# Substitutions in an antibody Fv against an ankyrin repeat domain-containing protein

The target, an ankyrin repeat domain-containing protein from Bacillota (possibly one domain of it): MDHSTQQLIDKFKRNPAIAQSLLQSGDGQRLMQMLTSQDGGAALNHAAKNAAAGNTKELATMLSNLMKSPEGMAIMNRINDNAKK

The starting Fv: VH: DVQLQESGPSLVKPSQTLSLTCSVTGDSITSGLWSWIRKFPGNRLEYMGFVNLNGKARYNPSLKSRISITRDTSKNQYYLDLNSVTTEDTATYYCANFQFAYWGQGTLVTVSA VL: DIVLTQSPATLSVTPGNSVSLSCRASQSVLFFFHWYQQKSHESPRLLIKYTSVLQSGIPSRFSGSGSGTDFTLSINSVETEDFGMYFCQQSGGTTRTFGGGTKLEIK

Folding the sequences together gives this model.
């Protein structure tokens, strides 16, 4: 289980401005494209609603699955590094 | 530089099938999701559906079994088929990518006896 | 389906003044909310994605805000090329839907 992915999700919950800055970045936009490419965003929508209600397990699973690819891993590593500041 | 262009008939009779083609240049249709949207008289926009990276389509439920969206990767084109049209299907039809950042010019299709 | 209600239907403004356009969703769409401009005889143009992310090539006088069910498009110091139709669009429901539009016209 990827602790850094869960830590990132928890950081975005504590500080929404960091999440908004991510969405404006190239990595954030590519992440959104990758997360929505198969079903047009239905799974991400469901995961986001659950996360807003306090259950982040589905979102964490989606991000962990994305990290199974070299591009997904590289994107997530850059996002995690930037979020540690 | 991605460009989309709609083509097909401008007049279709009721009960027939409306068939449109979107030609994509500047990107491969296998690298993104590709959509159809229509604008009715009176400025109402309706999302119709899309085809995904694997060639599988998803549709607006309001169009249910009347709609088919398909693609031909060798021609870099995707298609709209709308069955059993009525005059209420008169609209300007647009093709667009998933993020709606690139749109075709639109093509007016009139359904009239 | 999630219904988007845009207000006002028409907004008259003198160039140089600022305006805000409103869109309300019948259910929460979180931040999955987008804005488009359409001028006469043109295709729609994406302005704002995901509530507040400015699309590449869009002037910085455009901005978006809101969350959940209430969303606003703001235009600081309206220019003559900004007149036209504005549509909101959500992607948080099972089917994407558009608002009915706001016409921005010269006062």
């Amino acid at each position: 289980m990827d602790h850094s992915t869960q830590q990132l999700i928890d950081k975005f919950k504590r500080n929404p401005a960091i999440a908004q800055s991510l969405l404006q970045s190239g990595d954030g936009q590519r992440l959104m494209q990758m997360l929505t490419s198969q079903d047009g965003g239905a799974a991400l929508n469901h995961a986001a609603k659950n996360a807003a209600a306090g259950n982040t397990k589905e979102l964490a699973t989606m991000l962990s699955n994305l990290m199974k690819s070299p591009e997904g891993m590289a994107i997530m590593n850059r996002i995690n590094d930037n979020a540690k500041k | 530089d991605v460009q989309l262009q709609e083509s097909g008939p401008s007049l279709v009779k009721p009960s027939q099938t409306l068939s449109l083609t979107c030609s994509v240049t500047g990107d491969s249709i296998t690298s993104g999701l590709w959509s159809w949207i229509r604008k009715f008289p009176g400025n109402r926009l309706e999302y119709m559906g899309f085809v995904n990276l694997n060639g599988k389509a998803r549709y607006n439920p309001s169009l249910k079994s009347r709609i088919s969206i398909t693609r031909d990767t060798s021609k870099n084109q995707y298609y709209l088929d709308l069955n059993s049209v009525t005059t209420e299907d008169t609209a300007t039809y647009y093709c667009a990518n998933f993020q709606f950042a690139y749109w075709g010019q639109g093509t007016l299709v009139t359904v009239s006896a | 389906d999630i219904v988007l209600t845009q207000s006002p239907a028409t907004l008259s403004v003198t160039p140089g003044n600022s305006v805000s356009l409103s869109c309300r969703a019948s259910q929460s769409v979180l931040f999955f909310f987008h804005w488009y401009q359409q001028k006469s005889h043109e295709s729609p143009r994406l302005l704002i994605k995901y509530t507040s992310v400015l699309q590449s090539g869009i002037p910085s006088r455009f901005s978006g805000s809101g969350s959940g069910t209430d969303f606003t498009l703001s235009i600081n110091s309206v220019e003559t090329e900004d007149f036209g139709m504005y549509f909101c669009q959500q992607s948080g429901g099972t089917t994407r839907t558009f608002g009915g539009g706001t016409k921005l016209e010269i006062k």

The target site combines helical residues, including Gln20, Leu23, Gln24, Gln29, Met32, Leu44, Asn45, Ala48 and Lys49, with a loop from Ser37 to Gly40. VL faces the helices, and VH mainly faces the loop.

All structures and binding outcomes here are computed, not measured. Numbering is sequential along each chain, binder residues are marked VH or VL, and the parent is the best design so far.

## Mutant 1

Were VH to carry asparagine 54 to serine, how would the binder fare? Likely on par with the parent, which stays.

In CDR-H2, VH Asn54 hydrogen-bonds to target Gln38, which the shorter serine scarcely reaches. That bond seems to contribute little.

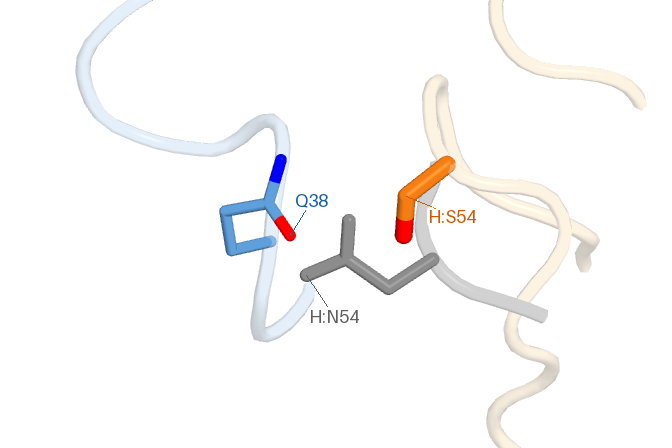
VH asparagine 54 to serine beside target Gln38, with the old side chain gray, the new one orange and the target blue. Throughout, dashed lines are the polar contacts of just the one model drawn; the text goes by what most predictions agree on, which may be fewer bonds.

## Mutant 2

Is VH alanine 57 to threonine favorable for binding? Yes, it is predicted to be, and this mutant becomes the parent.

Neither residue at this CDR-H2 position keeps contact with the target, though VH Leu53 gains packing against target Gln38. Threonine may adjust the CDR's shape, but no direct contact explains the gain.

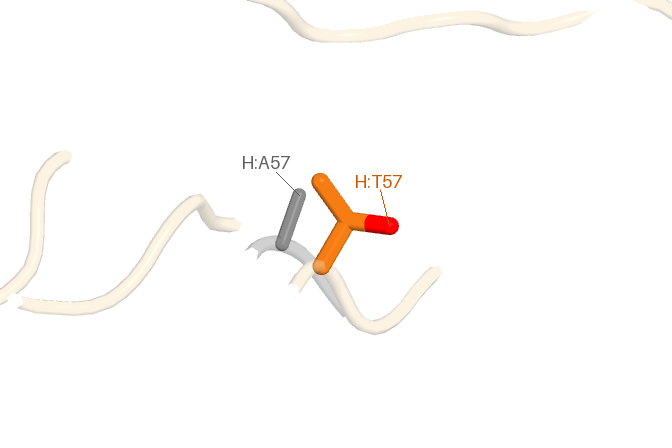
VH alanine 57 to threonine, with no target residue near enough to draw.

## Mutant 3

If we swap in VH leucine 33 to tyrosine and VH phenylalanine 50 to tyrosine, does the binder hold on differently? Yes, its predicted hold is far weaker, so the parent stays.

In the parent, VH Leu33 in CDR-H1 rests against target Ser37, and VH Phe50 in CDR-H2 against target Asp39 and Gly40. The mutant cannot be placed reliably. The tyrosines may crowd the loop, but neither can be singled out.

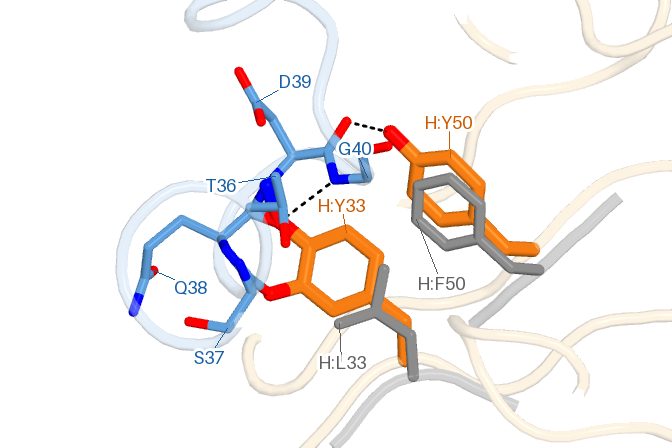
VH leucine 33 and phenylalanine 50, each to tyrosine, beside target Thr36 through Gly40.

## Mutant 4

Would VH leucine 33 to phenylalanine make the binder better? Probably not; it looks far worse and is dropped.

The ring extends contact from target Ser37 through Gly40, and VL Phe32 gains target Asn45, while VH Asn54 loses its bond to target Gln38. That bond seemed dispensable in mutant 1, so awkward bulk against the loop is a likelier cause.

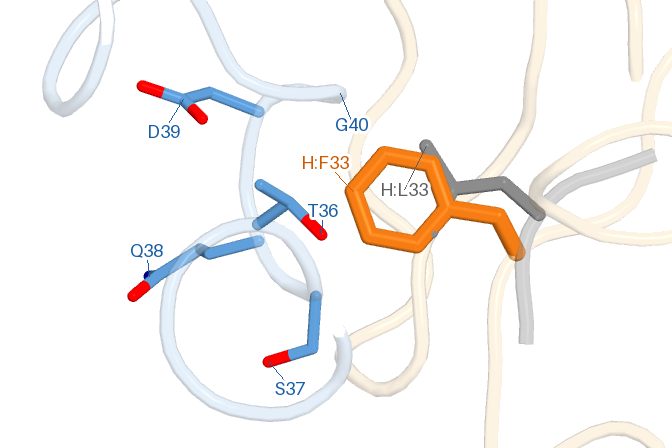
VH leucine 33 to phenylalanine beside target Thr36 through Gly40.

## Mutant 5

Does VH phenylalanine 50 to lysine improve binding? No, predicted binding is far worse, and the parent stays.

Lysine might seem a natural partner for target Asp39, yet no dependable binding arrangement emerges. A flexible, charged chain probably cannot replace the flat ring lying against target Asp39 and Gly40.

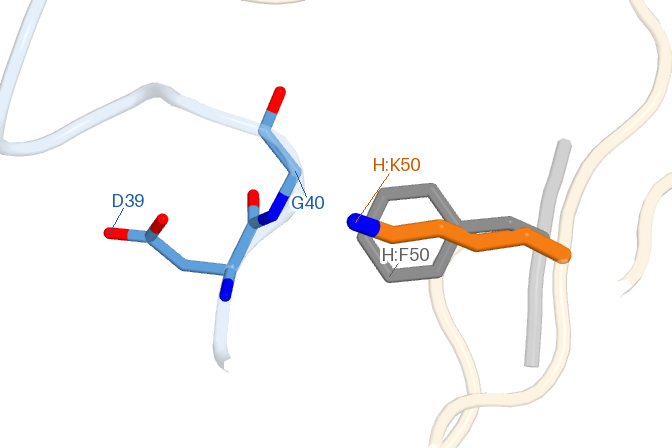
VH phenylalanine 50 to lysine beside target Asp39 and Gly40.

## Mutant 6

Were VL to carry leucine 30 to tyrosine, how would the binder fare? Likely worse than the parent, which stays.

In CDR-L1, VL Leu30 covers target Ala48, whereas tyrosine lies against target Lys49 and Ala52. Leucine's nonpolar fit over the small methyl group may be worth more than the new contacts.

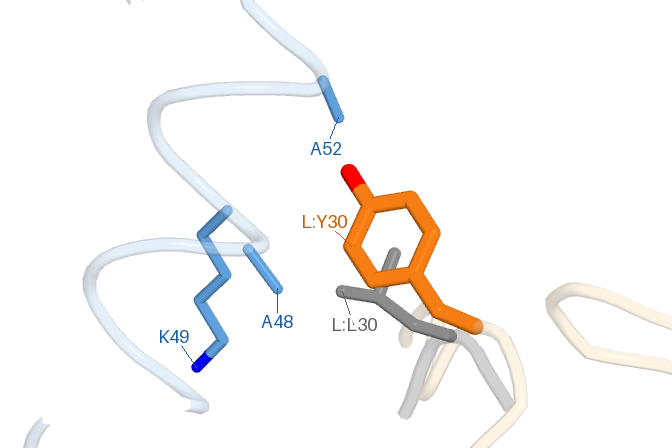
VL leucine 30 to tyrosine beside target Ala48, Lys49 and Ala52.

## Mutant 7

Are VH phenylalanine 98 to tryptophan and VL valine 53 to glutamate favorable together? No, the pair is predicted to be strongly unfavorable and is dropped.

In CDR-H3, tryptophan trades target Thr36 and Gly40 for Gln33. In CDR-L2, glutamate gives up valine's packing against target Leu23 and Gln24 to hydrogen-bond with target Gln29. VL Lys49 and Ser52 lose their bonds to target Gln29 and Gln20. Added contacts with target Gln38 and Asn45 apparently cannot offset this rearrangement.

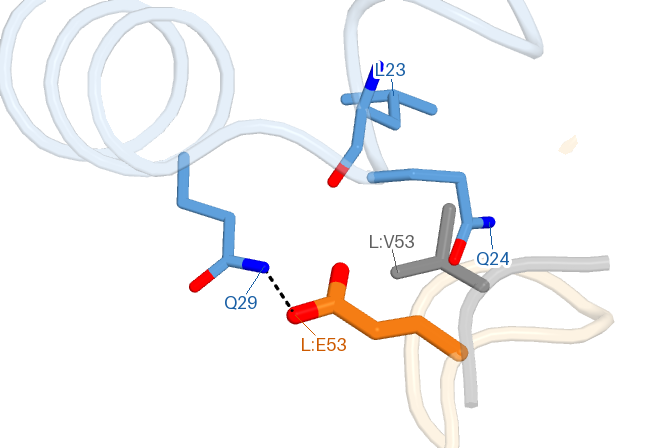
VL valine 53 to glutamate beside target Leu23, Gln24 and Gln29.

## Mutant 8

If we swap in VH arginine 58 to tyrosine and VL serine 52 to isoleucine, does the hold change? Not really; it is modelled as about the same, and the parent stays.

In CDR-H2, tyrosine settles against target Asp39, which arginine only grazes. In CDR-L2, isoleucine exchanges serine's hydrogen bond to target Gln20 for packing against target Gln20, Leu23 and Gln24, plus a backbone bond to the last. Gains and losses may cancel.

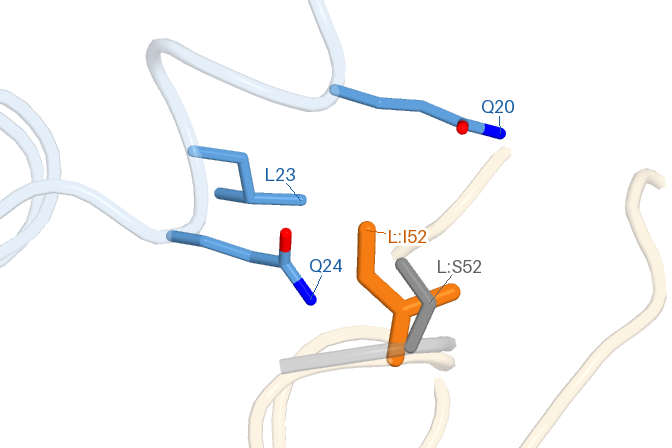
VL serine 52 to isoleucine beside target Gln20, Leu23 and Gln24.

## Mutant 9

Would VH leucine 53 to proline with VL glycine 92 to phenylalanine make the binder better? Probably, yes, and both substitutions pass into the new parent.

Proline keeps leucine's contact with target Gln38 and may stiffen CDR-H2. In CDR-L3, glycine only brushes target Asn45, whereas VL Phe92 bonds to it through the backbone and packs against target Asn45 and Lys49. The ring plausibly buries more helix surface, though either substitution could be responsible.

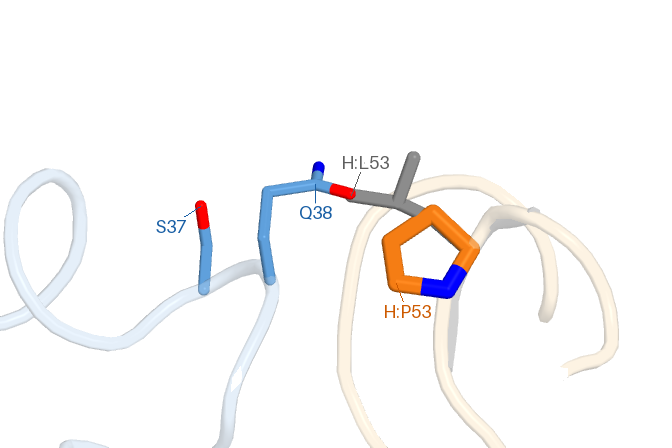
VH leucine 53 to proline beside target Ser37 and Gln38.

## Mutant 10

Do VH leucine 33 to serine and VL phenylalanine 92 to leucine improve binding? No, computed binding is far worse, and the parent stays.

The mutant's position on the target is uncertain. Both side chains shrink, which could remove packing at target Ser37 and at target Asn45 and Lys49 simultaneously.

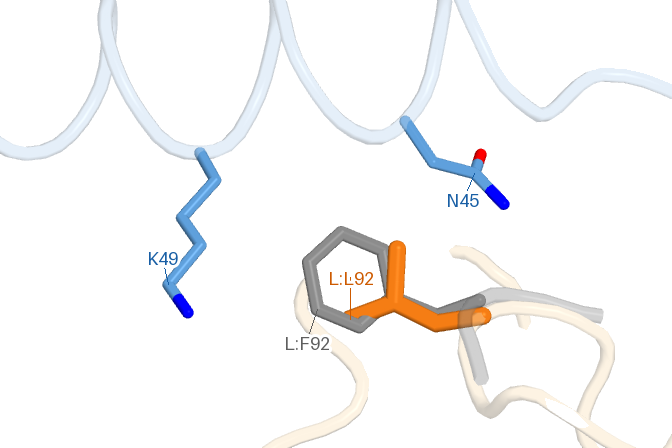
VL phenylalanine 92 to leucine, overlaid on the parent's pose, beside target Asn45 and Lys49.

## Mutant 11

Were the binder to carry VH phenylalanine 50 to methionine and VL lysine 49 to arginine, how would it fare? Likely far worse than the parent, which stays.

Methionine keeps target Gly40 but loses Asp39, and VH Pro53 comes away from target Gln38. In the VL framework, arginine retains lysine's hydrogen bond to target Gln29 without its packing. A need for the ring would fit mutant 5, but arginine may also cost something.

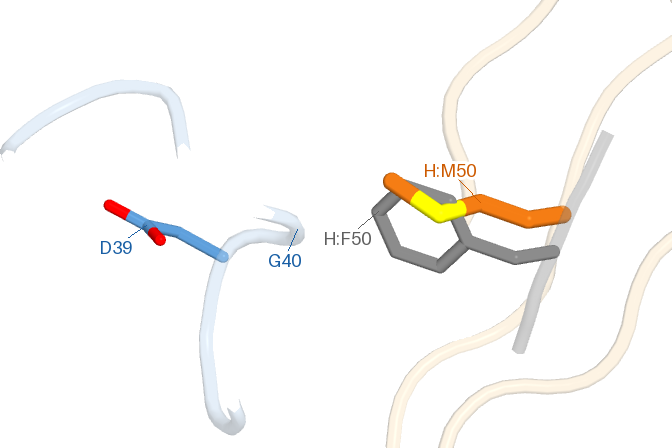
VH phenylalanine 50 to methionine beside target Asp39 and Gly40.

## Mutant 12

Are VH phenylalanine 50 to isoleucine and VL lysine 49 to phenylalanine favorable? No, the pair is expected to be very unfavorable and is dropped.

Isoleucine makes no lasting contact where the ring met target Asp39 and Gly40. The new phenylalanine hardly reaches target Gln29 and cannot replace lysine's hydrogen bond. These losses probably outweigh a new backbone bond from VL Ser52 to target Gln24.

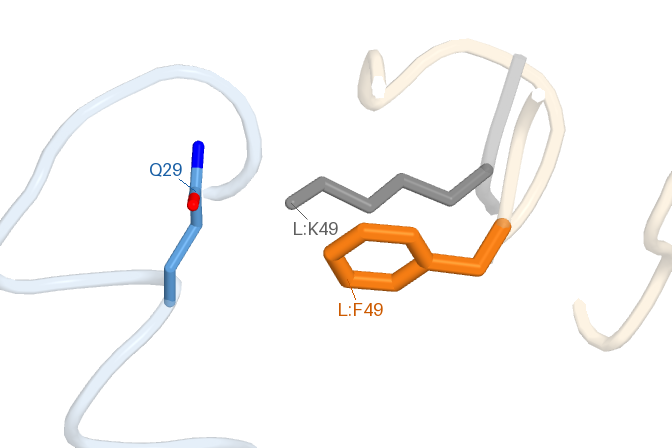
VL lysine 49 to phenylalanine beside target Gln29.

## Mutant 13

If we swap in VH proline 53 to leucine and VL phenylalanine 92 to alanine, does the hold change? Yes, it is predicted to weaken, so the parent stays.

Leucine still meets target Gln38. Alanine preserves the backbone bond to target Asn45 but loses the packing against it and target Lys49. That bond alone seems insufficient, pointing to the ring, the proline or both.

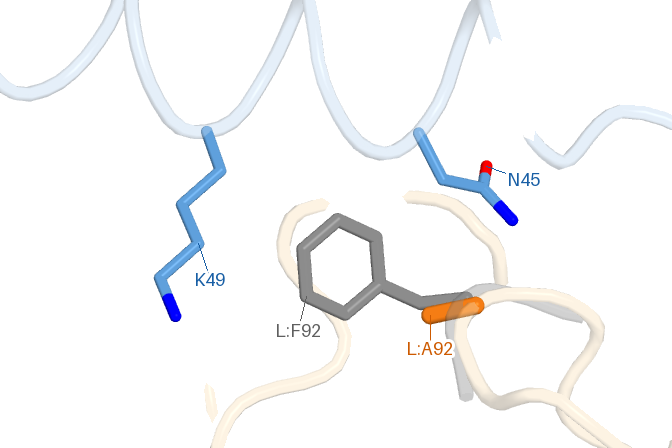
VL phenylalanine 92 to alanine beside target Asn45 and Lys49.

## Mutant 14

Would VL phenylalanine 32 to tyrosine with VL tyrosine 50 to aspartate make the binder better? Probably not; it looks far worse and is dropped.

In the parent, VL Phe32 in CDR-L1 covers target Leu44 and Ala48, and VL Tyr50 in CDR-L2 covers target Met32. The mutant yields no trustworthy complex, perhaps because burying a hydroxyl or a charge against these nonpolar residues is costly.

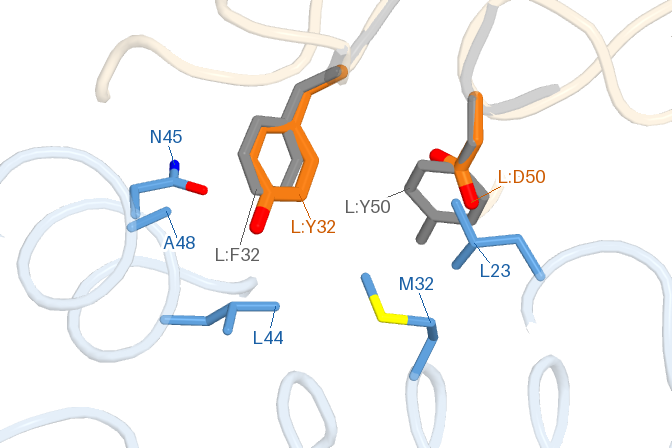
VL phenylalanine 32 to tyrosine and tyrosine 50 to aspartate, overlaid on the parent's pose, beside target Leu23, Met32, Leu44, Asn45 and Ala48.

## Mutant 15

Does VL tyrosine 50 to isoleucine improve binding? No, modelled binding is far worse, and the parent stays.

Isoleucine contacts target Leu23 instead of Met32. VH Pro53 loses target Gln38, although VH Arg58 gains a bond to the backbone of target Asp39. Aromatic rings pair well with methionine, so losing that pairing is a plausible cause.

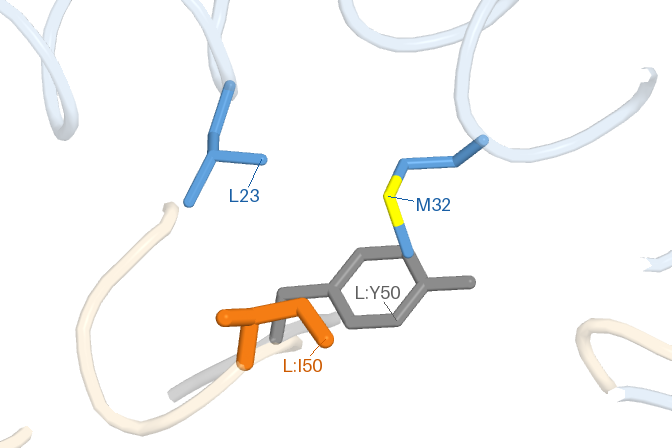
VL tyrosine 50 to isoleucine beside target Leu23 and Met32.

## Mutant 16

Were the binder to carry VH phenylalanine 98 to tyrosine and VL tyrosine 50 to phenylalanine, how would it fare? Likely worse than the parent, which stays.

The rings keep their respective partners, target Gly40 and Met32, and VH Tyr98 adds a hydrogen bond to that glycine's backbone. The contacts do not explain the decline.

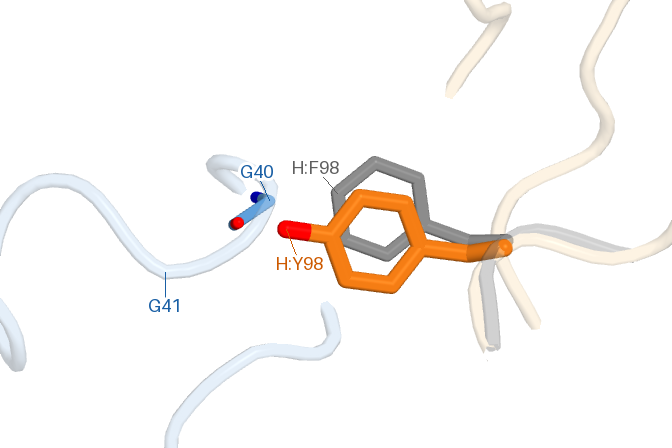
VH phenylalanine 98 to tyrosine beside target Gly40 and Gly41.

## Mutant 17

Are VH leucine 33 to isoleucine and VL phenylalanine 32 to leucine favorable? No, the pair is predicted to be highly unfavorable and is dropped.

Both positions remain nonpolar, yet the mutant has no reliable placement. Altered branching beside target Ser37, or a missing ring over target Leu44 and Ala48, may spoil the fit.

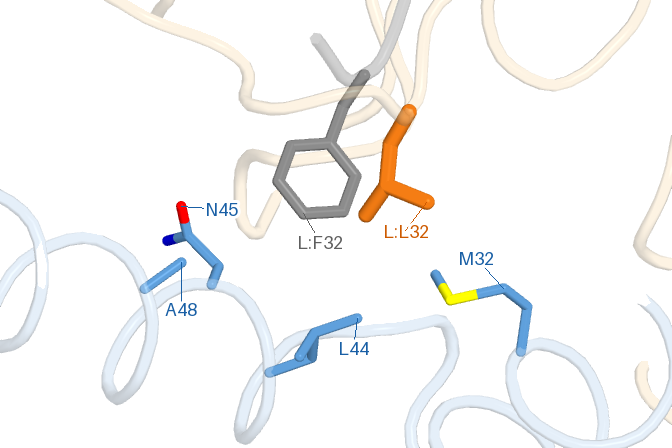
VL phenylalanine 32 to leucine beside target Met32, Leu44, Asn45 and Ala48.

## What this target wants

The best design is mutant 9, carrying VH alanine 57 to threonine, VH leucine 53 to proline and VL glycine 92 to phenylalanine. It is predicted to be far better than the start, with moderate confidence in its interface.

Its sequence: VH: DVQLQESGPSLVKPSQTLSLTCSVTGDSITSGLWSWIRKFPGNRLEYMGFVNPNGKTRYNPSLKSRISITRDTSKNQYYLDLNSVTTEDTATYYCANFQFAYWGQGTLVTVSA VL: DIVLTQSPATLSVTPGNSVSLSCRASQSVLFFFHWYQQKSHESPRLLIKYTSVLQSGIPSRFSGSGSGTDFTLSINSVETEDFGMYFCQQSFGTTRTFGGGTKLEIK

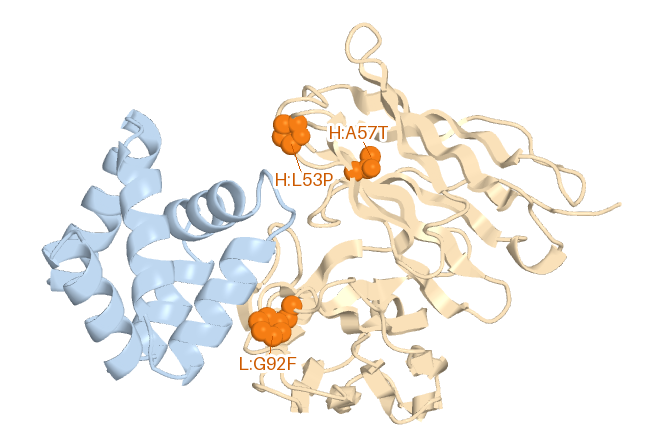
The final complex, with the target pale blue, the binder pale orange and side chains that differ from the start as orange spheres.

Against the target loop, the predictions favor leucine at VH 33 and phenylalanine at VH 50. On the helices, they favor an aromatic tyrosine at VL 50 over target Met32 and a nonpolar leucine at VL 30 over target Ala48. Single substitutions support each of these, as well as threonine at VH 57, away from the contact surface.

Paired substitutions give less certain support to proline at VH 53, phenylalanine at VH 98, VL 32 and VL 92, valine at VL 53, and a hydrogen-bonding lysine at VL 49. VH 54, VH 58 and VL 52 appear more tolerant.

The predictions argue against enlarging VH 33, removing the interface's aromatic rings and, more tentatively, placing acidic side chains beside target Leu23 or Met32. They seem to favor a matching shape over simply adding contacts.